# Minibinder variants against a putative cupredoxin-like protein

The target was a putative cupredoxin-like copper-binding protein from Burkholderiaceae.

Target sequence: MFKSTLAAAGLLLALVTSTALAHGNDETLSVGKPAHAKDATRTVTVTMLDSMRFEPPTIAVKKDETIRFVVKNAGNVRHEMTLGSKQELKEHADMMRAMPDMMDHDANSVTVEPGQTGDLTWRFSHAGVVDFACLQPGHFEAGMKGTVTVK

Starting binder sequence: MEEIELEGEEYVIVYKPDVGNYRLRVARSKRTGKFAAVVYTKDGEVVYKDIRNISAMGLQAIRARLRAEQ

Structure prediction before any mutation:
């Protein structure tokens, strides 16, 4: 029995988003880190549509830039914007289809009710591509995804 | 239906994401409906568990750690 890991795993539910995302050797989780809106260098508006699309679908940022995403749901169904690697987002979508009532609130994600606006602030600490998607059941599979290019 | 006992409580395994040589199993308590995660080696030894109603992101964090240990 892994009693020592119980404390780490359980405490990391309180800390998990920052600690797990800070481990740089796991490419599937090393997409950057959460940040406070006050530290953002600019704001980017992202609109989510019932056509299962993000507008814009591609966003360019600089390495080490902190972006405040203002995330608008212009549709009539719930949508979310979740940042991650391509593998991580696919795995997350599979989990939500298998276990739709599992809790899924985290610092790399914002869920926005119809007609509402949320925000998500992120620091892009690694050059490359960071994916984002809506992980509401079925939306990822319908093509509701985009990319952040980090140079 | 695959069942396991964790800390004296019965769970049903509901999701089986393997990570390299590790078998990660997500189980749901038959009594409470809460989610637990258990990690086995290929030989069946339990090397990690969390019974505190793990979330989707908690599960991804476990996957990340297991990948880092490969």
């Amino acid at each position: 029995m892994f009693k020592s890991t119980l404390a780490a795993a359980g405490l990391l539910l309180a800390l998990v988003t920052s600690t797990a995302l800070a481990h740089g050797n796991d490419e599937t989780l090393s997409v950057g880190k959460p940040a406070h809106a006050k530290d953002a260098t600019r704001t980017v508006t992202v609109t989510m549509l019932d056509s299962m699309r993000f507008e814009p679908p591609t966003i360019a940022v600089k390495k080490d830039e902190t972006i405040r995403f203002v995330v608008k749901n212009a549709g009539n169904v719930r949508h979310e914007m979740t940042l991650g690697s391509k593998q991580e987002l696919k795995e997350h979508a599979d989990m939500m289809r298998a276990m739709p009532d599992m809790m899924d609130h985290d610092a790399n994600s914002v869920t926005v009710e119809p007609g509402q606006t949320g925000d998500l602030t992120w620091r892009f600490s690694h050059a490359g591509v960071v994916d984002f998607a809506c992980l509401q059941p079925g939306h990822f599979e319908a093509g509701m995804k985009g990319t952040v290019t980090v140079k | 239906m695959e069942e396991i006992e964790l800390e004296g409580e019965e769970y049903v395994i509901v999701y089986k994401p393997d990570v390299g040589n590790y078998r990660l199993r997500v189980a749901r308590s038959k009594r409470t409906g809460k989610f637990a995660a258990v990690v086995y080696t290929k030989d069946g030894e339990v090397v990690y568990k969390d019974i505190r109603n793990i979330s989707a992101m908690g599960l991804q964090a476990i996957r990340a750690r297991l990948r880092a240990e490969q």

All structures and effects described here were computed, and none was confirmed by experiment.

## The binder's helix and neighbouring strands

With M57I in place, predicted binding was weaker than for the starting design, which remained the template, the best design so far. Met57, early in the binder's helix, had rested against target Asp106. The variant could not be placed on the target with confidence, so its contacts were unknown. Isoleucine branches next to the backbone and may have fitted less well than the longer, flexible methionine.

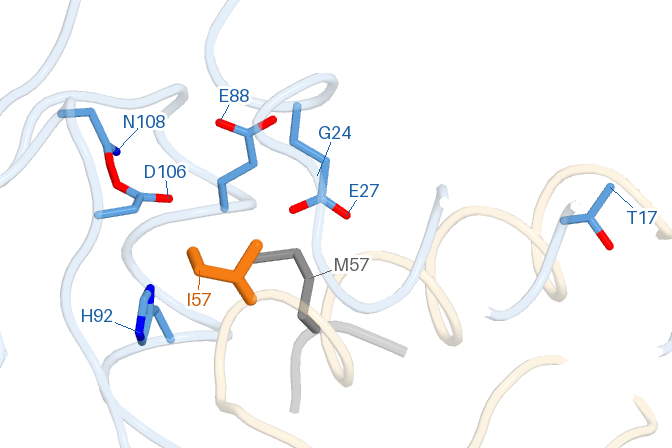
The M57I swap, with the old side chain in gray, the new one in orange, and target residues including Glu27, Asp106 and Asn108 in blue. Only one of the repeated predictions is pictured each time, with dashes for its possible hydrogen bonds; the text follows the consensus of the predictions, so the two can differ.

R28K against the template was roughly a tie in predicted binding, and the swap was not kept. On the binder's third strand, lysine formed the same salt bridge to target Asp101 as arginine had. The binder shifted, bringing its Phe35 against Asp101 too. Either positive side chain seemed to serve.

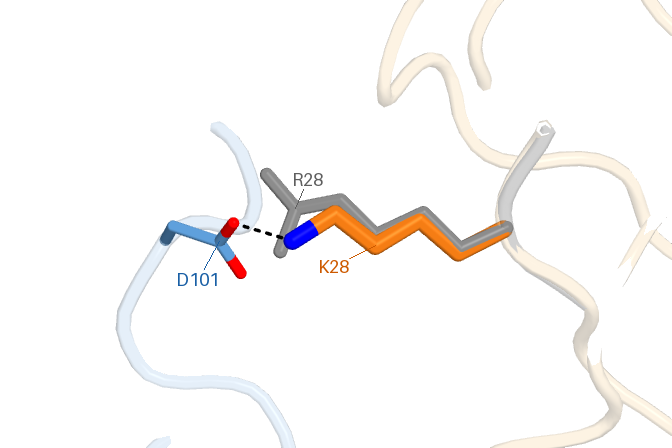
R28K beside target Asp101, with the old binder laid onto the new pose.

Binding was modelled for I54P/A56F, which helped, and this variant became the template. In the loop before the binder's helix, Pro54 only grazed target Met102, as isoleucine had. Binder Ala56 had touched target His92, Met102 and Asp104, with a backbone hydrogen bond to Met103. Phe56 kept those neighbours, reached target Met95 and Met96, and made a backbone hydrogen bond to Asp106 instead.

As the pose adjusted, binder Ser55 and Met57 also formed hydrogen bonds to target Asp106, and binder Leu59 met target Met102. An aromatic ring plausibly filled space among the methionines that alanine left empty, although neither swap was tried alone.

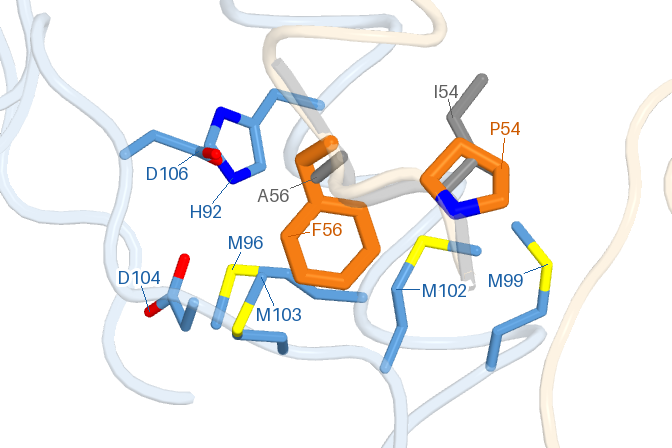
I54P/A56F with target His92, Met96, Met102 and Asp106, the old binder laid onto the new pose.

Relative to the template, R52E/L59R made the predicted interaction far weaker and was dropped. Arg52, in a binder loop, had no stable contact, while Leu59 on the helix had lain against target Met95 and Met102. No reliable pose emerged. Placing a charge against those nonpolar side chains was a likely cost, but the charge reversal at position 52 could also have contributed.

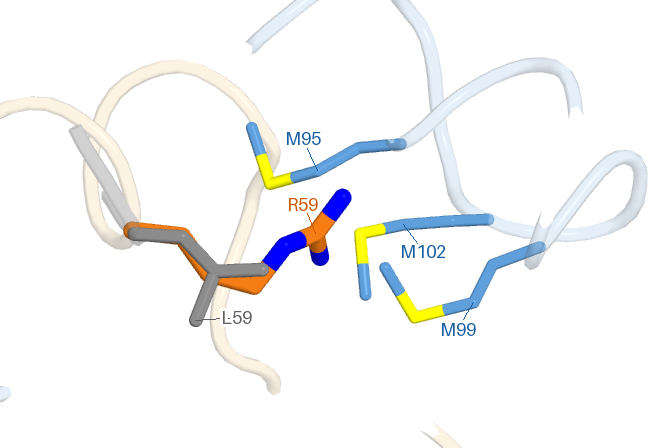
L59R near target Met95, Met99 and Met102, with the variant laid onto the earlier design's pose.

Following Y15Q, the binder was expected to bind much less tightly, so tyrosine stayed. From the binder's second strand, Tyr15 had covered target Met95, Ala98 and Met99. The variant's placement was uncertain, but a smaller, polar glutamine probably could not replace a broad ring on this hydrophobic surface.

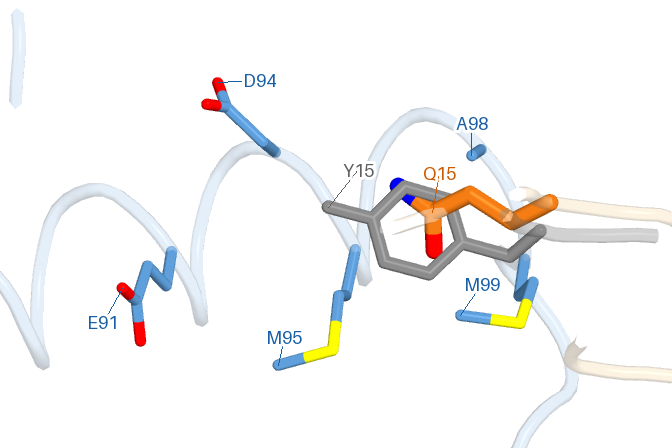
Y15Q with target Glu91, Asp94, Met95, Ala98 and Met99.

In the presence of F56N, modelled binding appeared diminished, and the template kept Phe56. Asparagine touched and hydrogen-bonded to target His92 and made a backbone bond to Met103, but gave up the ring's packing against Met95, Met96 and Met102. In the shifted pose, binder Tyr48 reached target Leu21, while binder Gln60 lost a hydrogen bond to target Glu91. The new polar bond apparently did not make up for the lost hydrophobic contact.

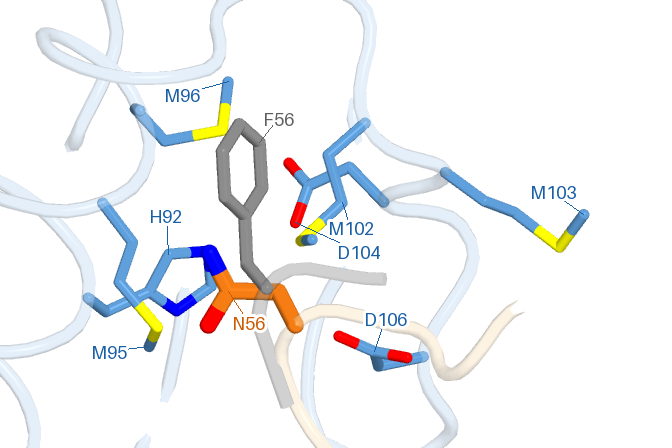
F56N among target His92, Met95, Met96, Met102 and Met103.

With F35R/R63K in place, computed binding was weaker than for the template, and neither swap was kept. On the binder's fourth strand, Arg35 still lay against target Met99 and Met102 and added a salt bridge to Asp104. On the helix, Lys63 only brushed target Glu91, with which arginine had formed a salt bridge. The binder moved, its Leu59 leaving target Met102 and its Gln60 losing the bond to Glu91. The cost could not be assigned to either swap.

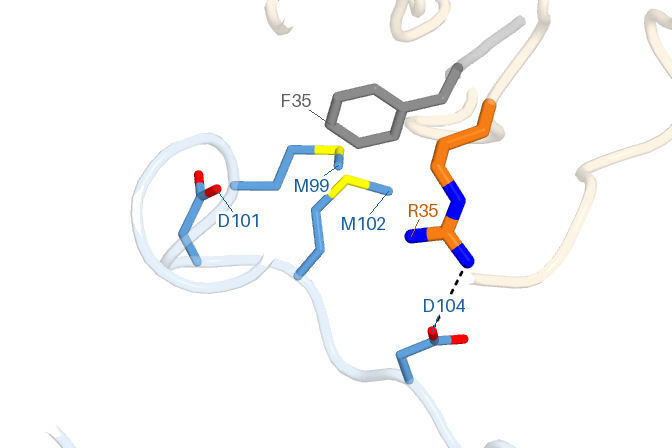
F35R with target Met99, Asp101, Met102 and Asp104.

R63I against the template came out about even in predicted binding, and arginine was retained. Isoleucine lost the salt bridge and made only glancing contact with target Glu91 and Met95. Binder Gln60 again lost its bond to Glu91, while binder Met57 reached target Thr28. The salt bridge thus seemed dispensable, which cast suspicion on F35R in the preceding variant without isolating it.

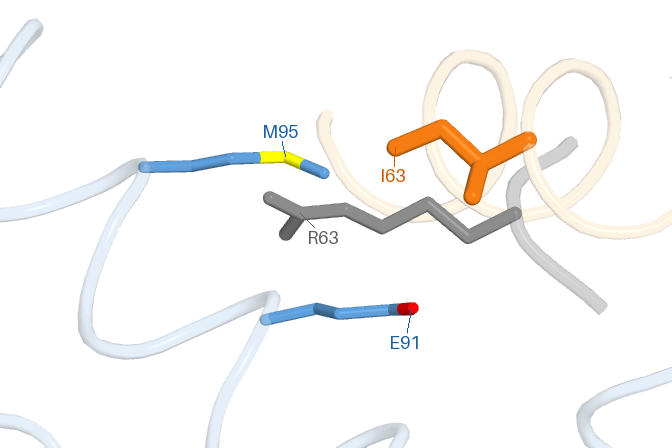
R63I beside target Glu91 and Met95.

Binding was modelled for P54L/Q60F, which hurt it severely, and the pair was discarded. Binder Pro54 had only skimmed target Met102. Gln60, on the binder's helix, had touched target Met95 and hydrogen-bonded to Glu91 and the backbone of Glu88. The variant had no dependable pose. A rigid phenyl ring may have crowded this site, or losing proline may have loosened the loop.

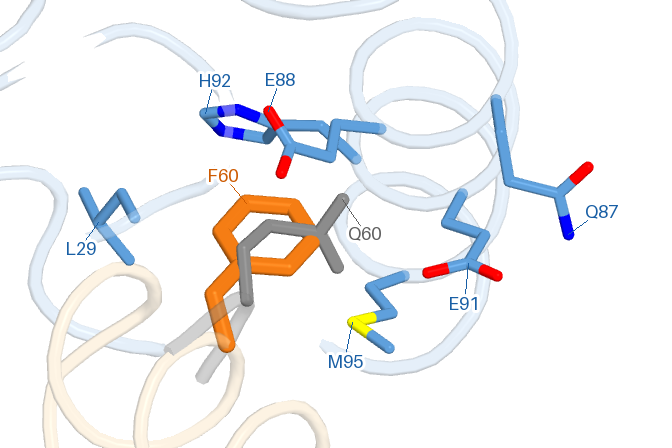
Q60F with target Leu29, Glu88, Glu91, His92 and Met95.

Relative to the template, F56W made the computed interaction far weaker, so Phe56 stayed again. The binder shifted, and tryptophan lay against target His92, Met95 and Asp106 but no longer reached Met96, Met102, Met103 or Asp104. Together with the asparagine result, this suggested a hydrophobic site of limited size, which a phenyl ring fitted better than the larger indole.

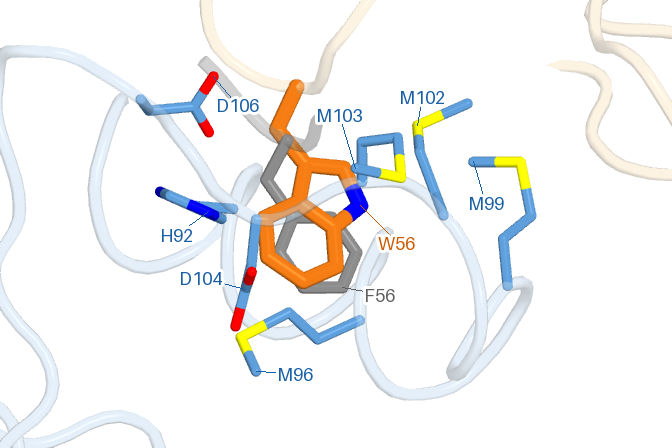
F56W among target His92, Met96, Met102 and Asp106.

## The edge facing the target's N-terminal segment

Following K49P, the binder was predicted to bind more tightly, and the variant became the template. Neither lysine nor proline at this binder loop position held a steady contact with the target. The pose changed, with binder Phe56 settling against target Asp106 and binder Gln60 losing its bond to target Glu91. These contacts did not clearly explain the gain, though proline may have held the loop in a useful shape.

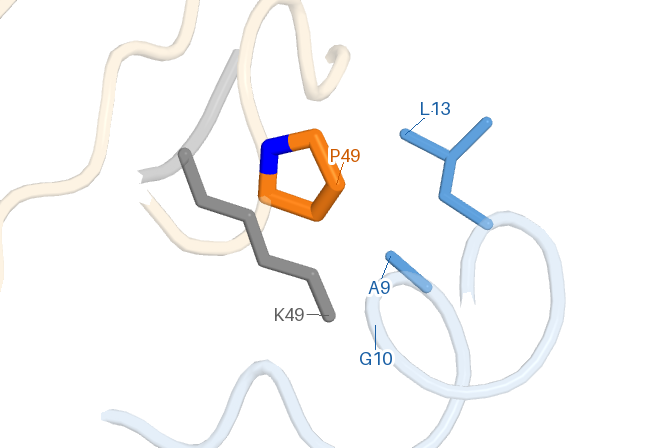
K49P with target Ala9, Gly10 and Leu13, the old binder laid onto the new pose.

In the presence of E3Q/E5H, predicted binding appeared essentially unaffected, and the template stood. Neither glutamate on the binder's first strand had a lasting target contact. Gln3 had none either, while His5 met target Lys3 in a shifted pose. Removing the negative charges and adding this peripheral contact brought no evident net benefit.

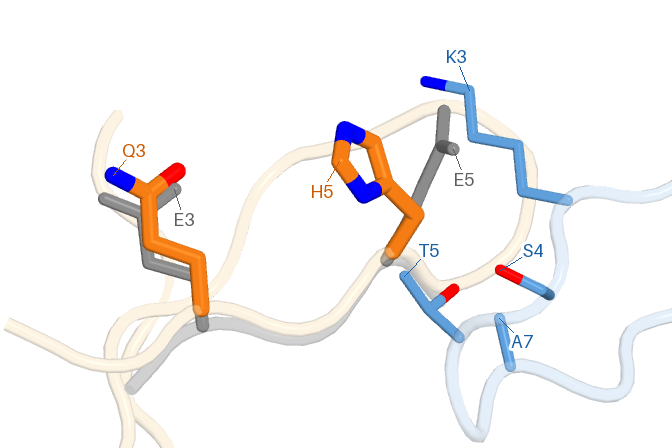
E3Q/E5H with target Lys3, Ser4, Thr5 and Ala7.

## The helix face and the loop leading into it

With Q60I in place, predicted binding was stronger than for the template, and the swap was carried forward. Glutamine had touched target Met95 and hydrogen-bonded to the backbone of Glu88. Isoleucine traded that bond for packing against target Glu88, Glu91, His92 and Met95. As the binder moved, its Tyr48 met target Leu21, its Phe56 met target Asp104, and its Arg63 stopped packing against Glu91. Glutamates have nonpolar stems, so a compact hydrophobic side chain may have suited this spot despite the nearby charges.

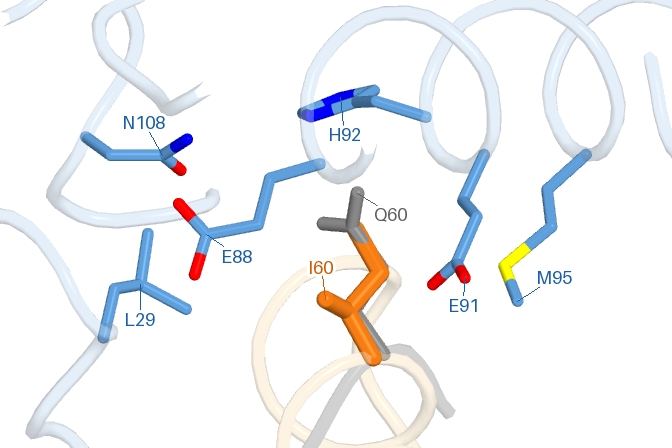
Q60I with target Leu29, Glu88, Glu91, His92 and Met95.

For E7L/I62L against the template, the predicted advantage went to the variant, which replaced it. Binder loop position 7 had no steady contact before or after. On the helix, Leu62 lightly touched target Leu21, where isoleucine had no stable partner. Binder Ile60 gained target Leu29 and binder Arg63 regained its packing against Glu91, while Phe56 left target Asp104. Leucine favors helices more than isoleucine does and may have seated this one better, but the contacts did not show which swap mattered.

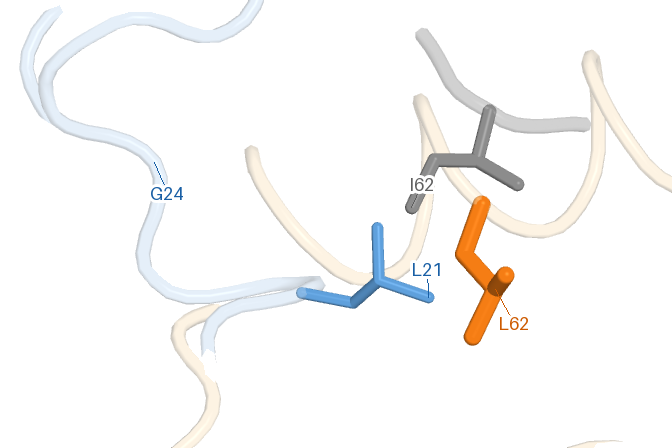
I62L near target Leu21 and Gly24.

Binding was modelled for R52Y/M57V, which hurt it, and the template was unchanged. In the binder's loop, Tyr52 lost arginine's faint contact with target His23. Binder Met57 by now nestled among target Glu27, Leu29, Pro34, Asp106, Ala107, Asn108 and Trp122, whereas valine reached only Leu29 and Asp106. Its own backbone bond to Asp106 survived, but binder Ser55 and Phe56 lost their bonds to that residue. As with M57I, a shorter, branched side chain seemed a poor substitute, although R52Y may have shared the cost.

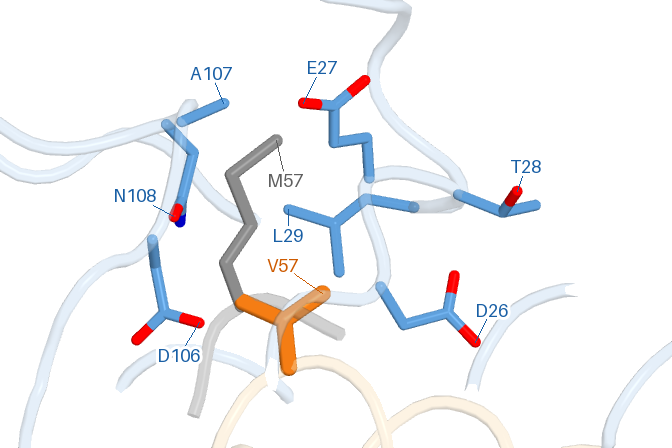
M57V with target Glu27, Leu29, Asp106, Ala107 and Asn108.

Relative to the template, P49R made the predicted interaction weaker and was not kept. Binder Pro49 had by this stage come to rest against target Leu15. Arginine found no steady partner, and the pose moved. Both lysine and arginine therefore fared worse than proline here, consistent with a preference for a constrained loop over a long, positively charged side chain.

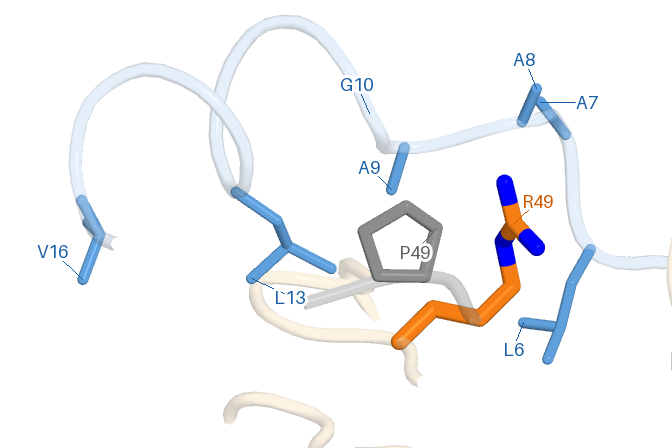
P49R with target Ala9, Gly10, Leu13 and Val16.

## The interface as a whole

The best design carried E7L/K49P/I54P/A56F/Q60I/I62L. It was predicted to bind far better than the starting design, and its interface was modelled with confidence.

Final binder sequence: MEEIELLGEEYVIVYKPDVGNYRLRVARSKRTGKFAAVVYTKDGEVVYPDIRNPSFMGLIALRARLRAEQ

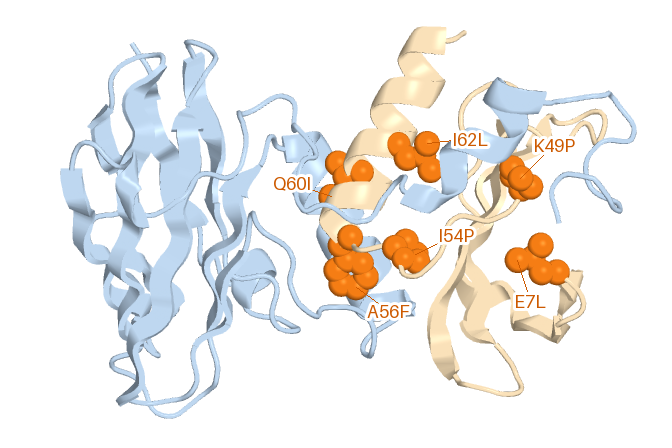
The whole final complex, with the target in pale blue, the binder in pale orange, and side chains that differ from the start as orange spheres.

The predictions favored hydrophobic coverage of the target's methionine-rich surface at Met95, Met96, Met99 and Met102. On the binder, this meant phenylalanine at 56 and an aromatic Tyr15, supported by Val14, Val26, Phe35 and Leu59. They also favored a compact hydrophobic residue at 60, a long, flexible methionine at 57 reaching toward target Trp122, and proline at 49. Binder Leu7, Pro54 and Leu62 entered only in paired swaps, so their individual value remained unknown.

Among polar contacts, the best model had binder residues 55 to 57 hydrogen-bonded to target Asp106, and binder Arg63 and Arg67 paired with target Glu91, though the charge at 63 appeared optional. Either arginine or lysine at binder position 28 served opposite target Asp101.

The predictions argued against asparagine or tryptophan at binder position 56, glutamine at 15, side chains branched near the backbone at 57, and long positive residues at 49. On the less certain evidence of paired swaps, they also discouraged a bulky ring at 60 and arginine at 35 or 59, facing the target's methionines.